# Replacements in a nanobody against 5-formyltetrahydrofolate cyclo-ligase

The target was 5-formyltetrahydrofolate cyclo-ligase from Corynebacterium renale.

Target sequence: MDKSTLRSELRQLRATPRPLADATLSSHCANFIAELGMERPRVAAYVPLDGEPGGQALLPALRATGAELYLPVALPGDTLKWALDTGYLKPGYQGISEPDSQRLPSSLLETCDLVLVPSLGVGAQGHRLGQGGGFYDRTWAAIPTPPRAVAVVYSNEYPVDFNAEPHDMQVSGVITDEGVTLLEP

Starting nanobody, numbered sequentially rather than by an antibody scheme: EVQLQASGGGLVQAGGSLRLSCAASGRTFDIFLMAWFRQAPGKEREFVTAIIWRFRWPSYTDSVKGRFTISRDNAKNTVYLEMNSLKPEDTAVYYCATALRKENKDYRDPDNIDYWGQGTQVTVSS

A model of the two together, with the target as the first chain:
Amino acid sequence: MDKSTLRSELRQLRATPRPLADATLSSHCANFIAELGMERPRVAAYVPLDGEPGGQALLPALRATGAELYLPVALPGDTLKWALDTGYLKPGYQGISEPDSQRLPSSLLETCDLVLVPSLGVGAQGHRLGQGGGFYDRTWAAIPTPPRAVAVVYSNEYPVDFNAEPHDMQVSGVITDEGVTLLEP
Amino acid sequence: EVQLQASGGGLVQAGGSLRLSCAASGRTFDIFLMAWFRQAPGKEREFVTAIIWRFRWPSYTDSVKGRFTISRDNAKNTVYLEMNSLKPEDTAVYYCATALRKENKDYRDPDNIDYWGQGTQVTVSS
Repeated sequence: MDKSTLRSELRQLRATPRPLADATLSSHCANFIAELGMERPRVAAYVPLDGEPGGQALLPALRATGAELYLPVALPGDTLKWALDTGYLKPGYQGISEPDSQRLPSSLLETCDLVLVPSLGVGAQGHRLGQGGGFYDRTWAAIPTPPRAVAVVYSNEYPVDFNAEPHDMQVSGVITDEGVTLLEP
Repeated sequence: EVQLQASGGGLVQAGGSLRLSCAASGRTFDIFLMAWFRQAPGKEREFVTAIIWRFRWPSYTDSVKGRFTISRDNAKNTVYLEMNSLKPEDTAVYYCATALRKENKDYRDPDNIDYWGQGTQVTVSS
């Protein structure tokens, strides 16, 4: 399926709030972090926009793990930058909330033990369908040793069938409200 | 209870590659992770990499990220460590390690490891 058509269909399905699914998948994200076997693992995550998986439940669940959390800072036409989560967010580019802390380079991801990425869908082979802004794809392409990433989607958004492109990032796992699925490289 | 057999060490020139393997036997059902630690002369044993068994999720100490890859062979209770772009500072005895699940423990601390293999020497000449 064409990516633009699939994005429109998936966004339309997300228009109906899913607070129970948000709470459940947020718990799965927190449990996965706990299973890393580390004190204070370094975790890059995201700030859910309206309708994104995890909703308002995600960040509280991640903060409760004790992980050192880094959240994205989007700048127009650029790769993603990162900032340490202090528990306080400020408005950012186009209303995307970001942490009120020092901005760090994209290469911070090379030091992370886990990266949770927002996605609209994931293909059976792990290709990530994003919102179309290209931030994550550009960021991964710019990092010499990109980290393994786990996509966070609702259960109906994995697997989805679409025409993946060579530059679409591939994820190493998928977390949904039904649980965690890890993908073989 | 769990026996670990490591192999694959040797002498290699800087920039070269080696592959280590570690086979687990005995009571392997409850393994939570398998790991590699290393000990250079005069230094304490330090964490290199681990793989969470159930999830096959790897972690790496910063100095080896992008150069080393840990992987698991599902059929053989075996992990591999592919070491590329080796540097003289990678010279050490490498120890395979495993741990059972423990709540609220950091497995990068060698005191939280349950079983150790025999070391295998890796020497990187300049």

All structures and binding changes described here were predicted by computation, and none was observed in an experiment.

## CDR2 and the surface around the target's E35

Step 1 combined F55L and R56N in the binder's CDR2, and predicted affinity increased greatly relative to the starting design. L55 lay against the same target residues as the phenylalanine had, namely F32, E35 and L182, so an aromatic ring was not needed to reach this largely hydrophobic patch. At position 56, the arginine's salt bridge to the target's E184 gave way to a backbone hydrogen bond to the target's R148. Nearby, the binder's R54 gained a salt bridge with the target's E35.

The smaller side chains may have let the loop settle more comfortably, but neither replacement could be credited alone. Both went into the template, meaning the best design so far, on which each new step was built.

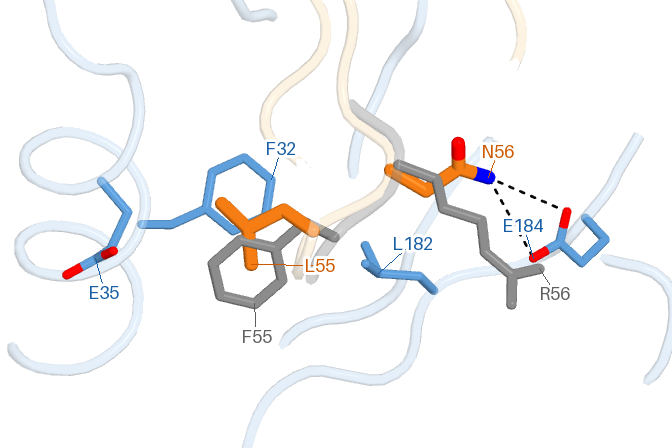
F55L and R56N beside the target's F32, E35, L182 and E184, with old side chains in gray, new ones in orange and target residues in blue. Each close-up shows one of several predicted models, with close polar atoms joined by dashes; the text counts only contacts that most of the models share.

In step 2, introducing S59I in CDR2 was predicted to raise binding. The serine had only grazed the target's M38 and D113, whereas the isoleucine rested against M38. A branched hydrocarbon is a good partner for methionine's flexible, nonpolar side chain, so the gain plausibly came from turning a marginal contact into a hydrophobic one. I59 joined the template.

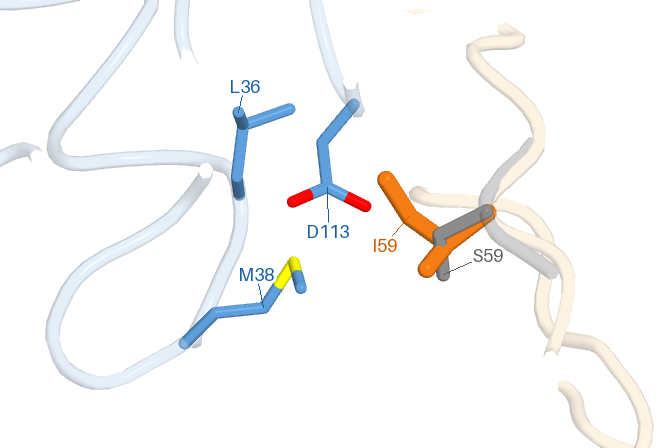
S59I with the target's L36, M38 and D113.

## The far end of CDR3

Step 3 made the replacement D111E, and computed binding was essentially unaltered. Neither aspartate nor glutamate kept a lasting contact with the target from this position. The replacement preserved the charge and added one methylene, which apparently reached nothing useful. The template kept D111.

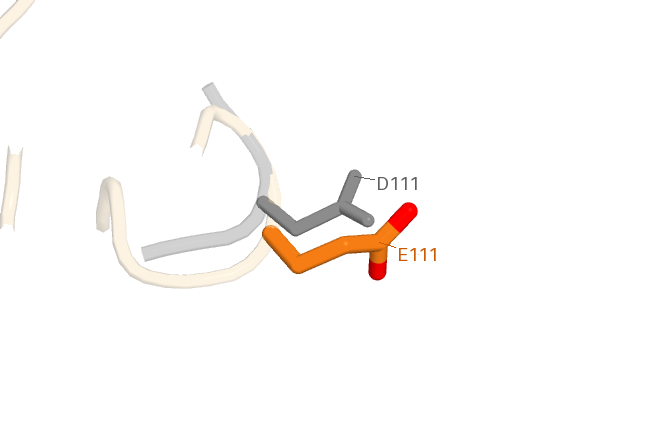
D111E, with no target residue near enough to be drawn.

## The binder's W57 and the middle of CDR3

With W57L and P58D together in step 4, the binder was predicted to hold the target far more loosely. In the template, W57 of CDR2 nestled among the target's F32, L36, L114, R148, V150 and S172 and hydrogen-bonded to the backbone of its D113. The binder's P58 leaned on the target's R148.

The variant could not be placed reliably on the target, so there were no new contacts to read. Leucine has neither tryptophan's broad surface nor its ring NH, and aspartate swaps proline's rigid ring for a charge. Either loss could have unsettled the loop, and neither replacement was kept.

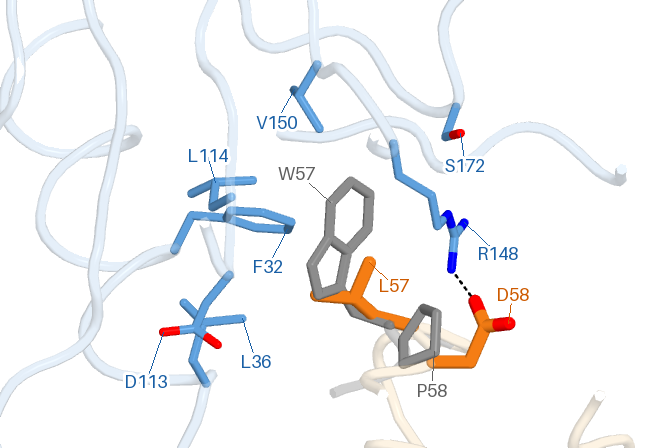
W57L and P58D with the target's F32, L36, D113, L114, R148, V150 and S172.

Step 5 paired W57S with Y107R in CDR3, and the variant's affinity was estimated to be far lower than the template's. Again, no dependable binding arrangement emerged. Serine is much too small to span the helix and strand residues that the tryptophan had touched. The binder's Y107 had lain against the target's G37, with a hydrogen bond joining their backbones, so two parts of the interface were disturbed at once. This step alone could not divide the blame, and the template stayed as it was.

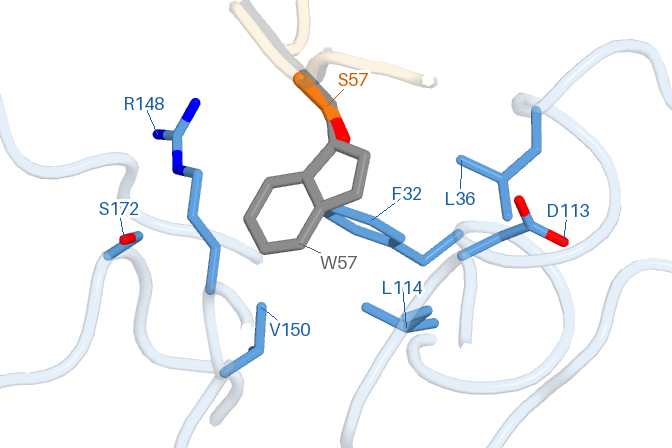
W57S, laid onto the earlier design's pose, with the target's F32, L36, D113, L114, R148, V150 and S172.

Following D106T and R108M in step 6, predicted affinity decreased sharply against the template. The binder's D106 had contacted the target's M38 and E39, and its R108 had contacted M38. Both had also hydrogen-bonded to the backbone of the target's E39.

D106 sat close to the like charge of E39, so a neutral residue might have seemed helpful, yet the variant had no trustworthy modelled position on the target. Any relief from repulsion was perhaps outweighed by a poorer grip on this target loop, although the two replacements were not separated. Both were dropped.

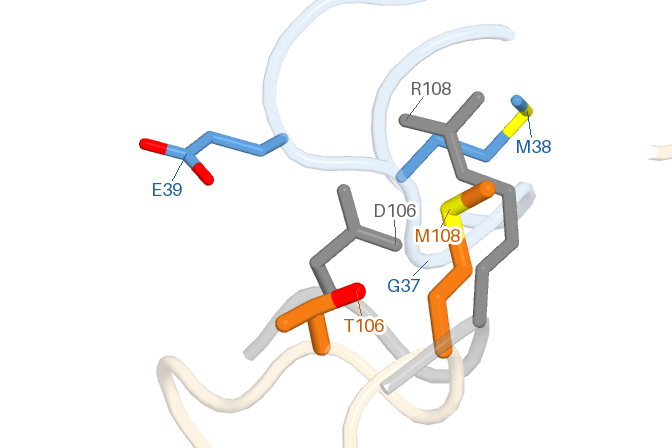
D106T and R108M with the target's G37, M38 and E39.

## CDR1 and CDR3 around the target's G37

In step 7, introducing Y107R alone lowered predicted binding. The arginine retained the backbone-to-backbone hydrogen bond with the target's G37 but lost the tyrosine's close fit against that residue. A new contact between the binder's L55 and the target's L182 did not compensate.

Glycine leaves the main chain exposed, and a flexible, charged side chain probably covered it less well than a ring did. The loss was smaller than in step 5, which suggested that W57S had contributed substantially there. Y107 remained in the template.

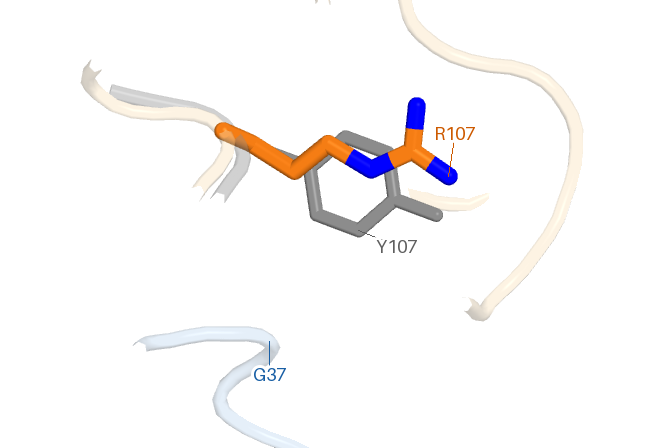
Y107R with the target's G37.

Step 8 combined F32L in the binder's CDR1 with N56Y in CDR2, and the computed result was weaker binding. The binder's F32 had rested on the target's G37, while leucine found no stable contact. At position 56, asparagine had by now only been brushing the target's R148, L182 and E184, and tyrosine did no more than brush R148 and L182. The lost CDR1 contact was the more obvious explanation, but a cost from the bulky tyrosine could not be excluded. The pair was not carried forward.

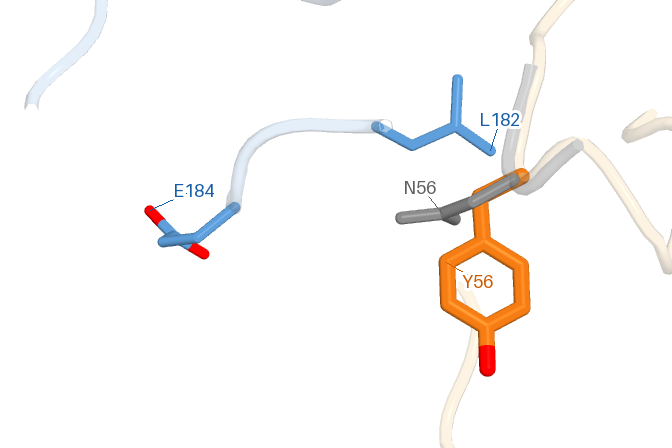
N56Y with the target's L182 and E184.

With Y107I in step 9, the binder was expected to bind the target much as before. Isoleucine preserved both the main-chain hydrogen bond and the close contact with the target's G37, and it also touched M38. Set beside the arginine result, this suggested that position 107 needed a side chain able to lie snugly on the loop, whether aromatic or aliphatic. With no clear gain, the template kept tyrosine.

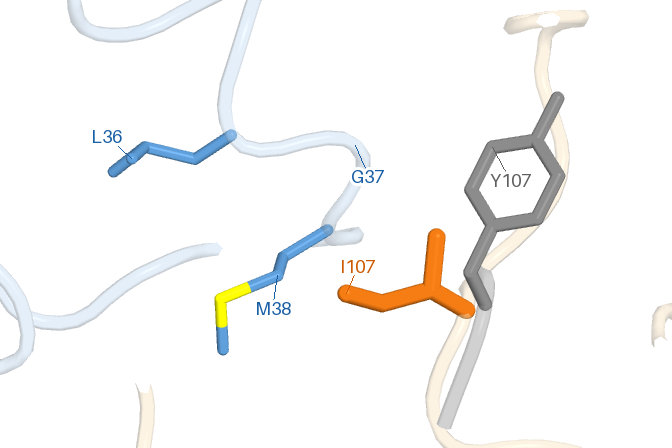
Y107I with the target's L36, G37 and M38.

Step 10 brought F32Y and D109N into the binder, and affinity was estimated to be higher than the template's. Where phenylalanine had simply touched the target's G37, Y32 hydrogen-bonded to the backbone of E35 and G37 and lay against E35. N109 in CDR3, like the aspartate before it, had no persistent target contact. Elsewhere, the binder's L55, I59 and K102 picked up contacts with the target's L182, L36 and E35, respectively.

The end of a helix often exposes backbone groups that a tyrosine hydroxyl can engage, which made F32Y the likelier contributor. An indirect effect of removing the charge at 109 remained possible. Both replacements entered the template.

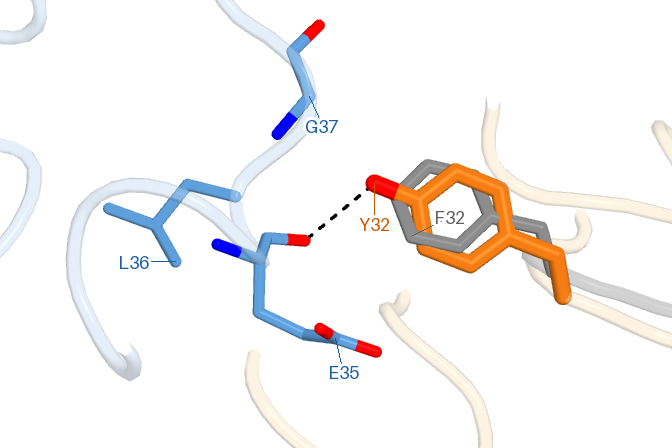
The binder's F32Y with the target's E35, L36 and G37.

## The target's E35 and L36, and the interface rim

Following I52V in CDR2 in step 11, predicted affinity was maintained at about the template's level. Isoleucine had contacted the target's L36, and valine touched both L36 and E35, while the binder's L55 lost its contact with the target's L182. A slightly smaller branched side chain seemed to serve about equally well. The template retained I52.

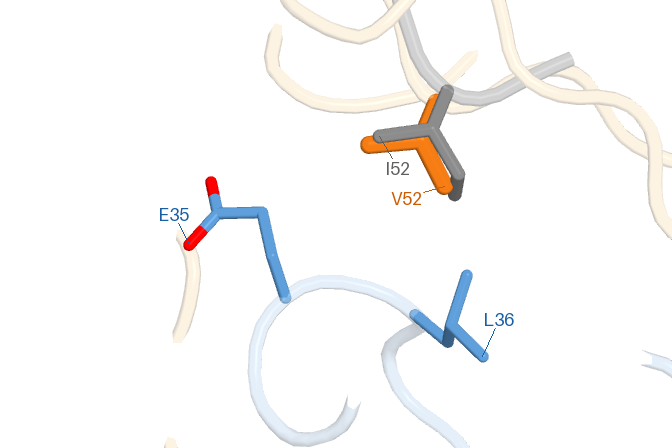
I52V with the target's E35 and L36.

In step 12, introducing D111E into the updated template left predicted binding intact. As in step 3, neither acidic side chain engaged the target steadily, so the intervening changes had apparently given this position no new role. The replacement was not adopted.

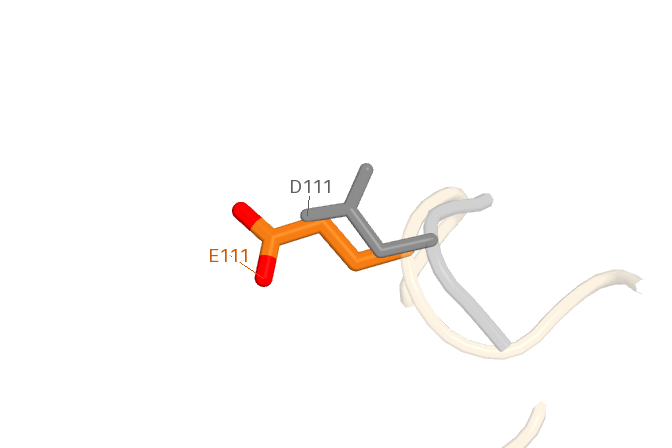
D111E, with no target residue within drawing distance.

Step 13 reverted two binder positions through Y32F and N56R, and binding was computed to be weaker. Phenylalanine still touched the target's E35 and G37, but the hydrogen bonds to their backbone disappeared with the hydroxyl. The binder's I59 also lost contact with the target's L36. R56 regained its salt bridge to the target's E184 and made a backbone hydrogen bond to R148.

That salt bridge was evidently not enough to rescue the pair. The result fitted a useful role for the Y32 hydroxyl, although arginine at 56 might have carried a cost of its own. The template kept Y32 and N56.

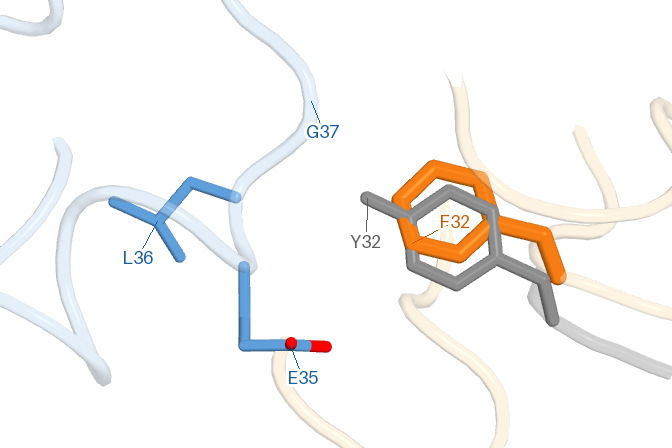
The binder's Y32F with the target's E35, L36 and G37.

Once I52A was made in step 14, the binder was modelled as binding more loosely. Alanine lost the contact with the target's L36 and only skimmed E35. The binder's R54 lost its salt bridge to the target's E35, and L55 came away from the target's L182.

There were gains too: the binder's K102 formed a salt bridge with the target's E35 and touched A34, and Y32 met the target's G37. Since valine had been tolerated, the likely lesson was that position 52 needed enough hydrophobic bulk to reach the target's L36. I52 stayed.

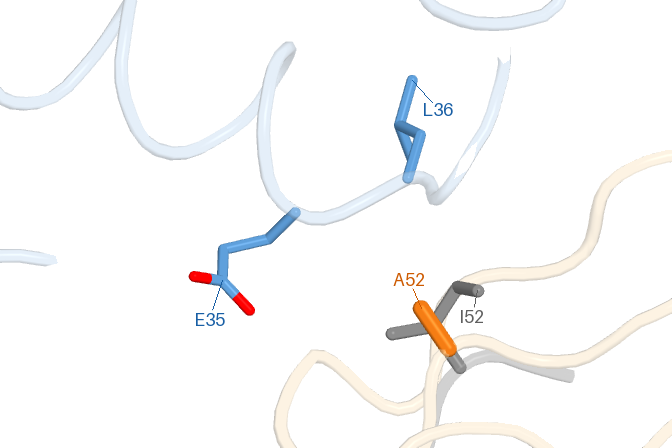
I52A with the target's E35 and L36.

Step 15 paired K102V and K105R in CDR3, and estimated affinity was close to the template's. Valine gave up the contact that K102 had made with the target's E35. Arginine at 105, like lysine, made only glancing contact with the target's G37 and M38. Both positions appeared peripheral, and neither replacement was kept.

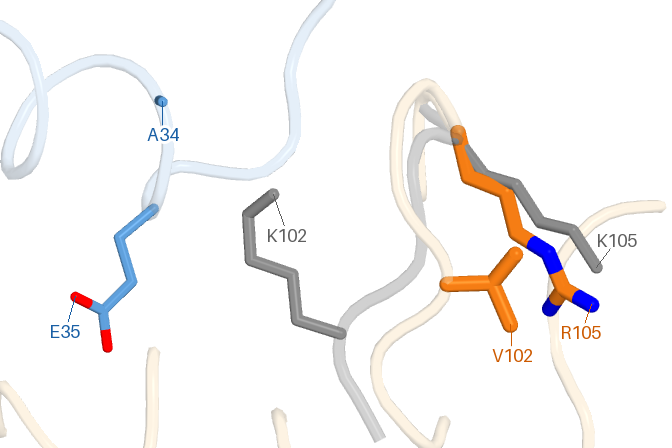
K102V and K105R with the target's A34 and E35.

## The interface as a whole

The best design was the template established in step 10, carrying F32Y, F55L, R56N, S59I and D109N. It was predicted to bind far better than the starting nanobody, and its interface was modelled with confidence.

Final sequence: EVQLQASGGGLVQAGGSLRLSCAASGRTFDIYLMAWFRQAPGKEREFVTAIIWRLNWPIYTDSVKGRFTISRDNAKNTVYLEMNSLKPEDTAVYYCATALRKENKDYRNPDNIDYWGQGTQVTVSS

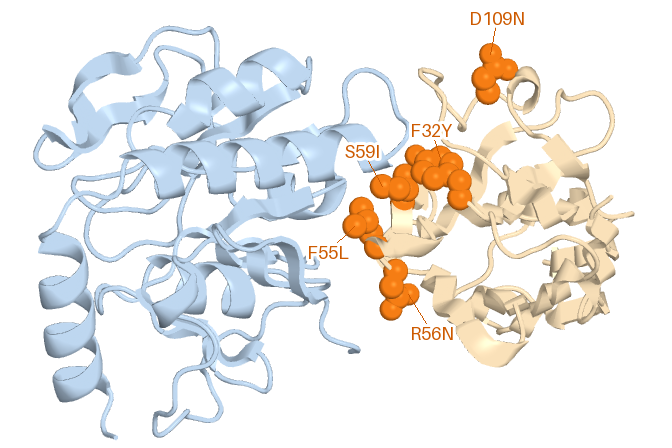
The whole final complex, with the target in pale blue, the binder in pale orange and the side chains that differ from the start as orange spheres.

The predictions favored a hydrophobic CDR2 built around tryptophan at 57, with proline beside it at 58. Isoleucine or valine at 52 covered the target's L36, and isoleucine at 59 reached its L36 and M38. Leucine at 55 with asparagine at 56 was preferred to the original pair. Around this core, the binder's R54 and framework K65 formed salt bridges with the target's E35 and D113, respectively, although neither was tested by replacement.

Along the target's stretch from E35 to E39, the predictions favored hydrogen bonds to the backbone. These came from the binder's tyrosine at 32, aspartate at 106 and arginine at 108, and from the main chain at 107, where tyrosine or isoleucine also fitted against the target's G37. The replacements tried at binder positions 102, 105 and 111 made little difference.

The binder changes to avoid, on these predictions, were alanine at 52, arginine at 107, and the pairs that put leucine or phenylalanine at 32 while enlarging residue 56. Most strongly disfavored were the combinations that shrank W57 or replaced D106 and R108 together.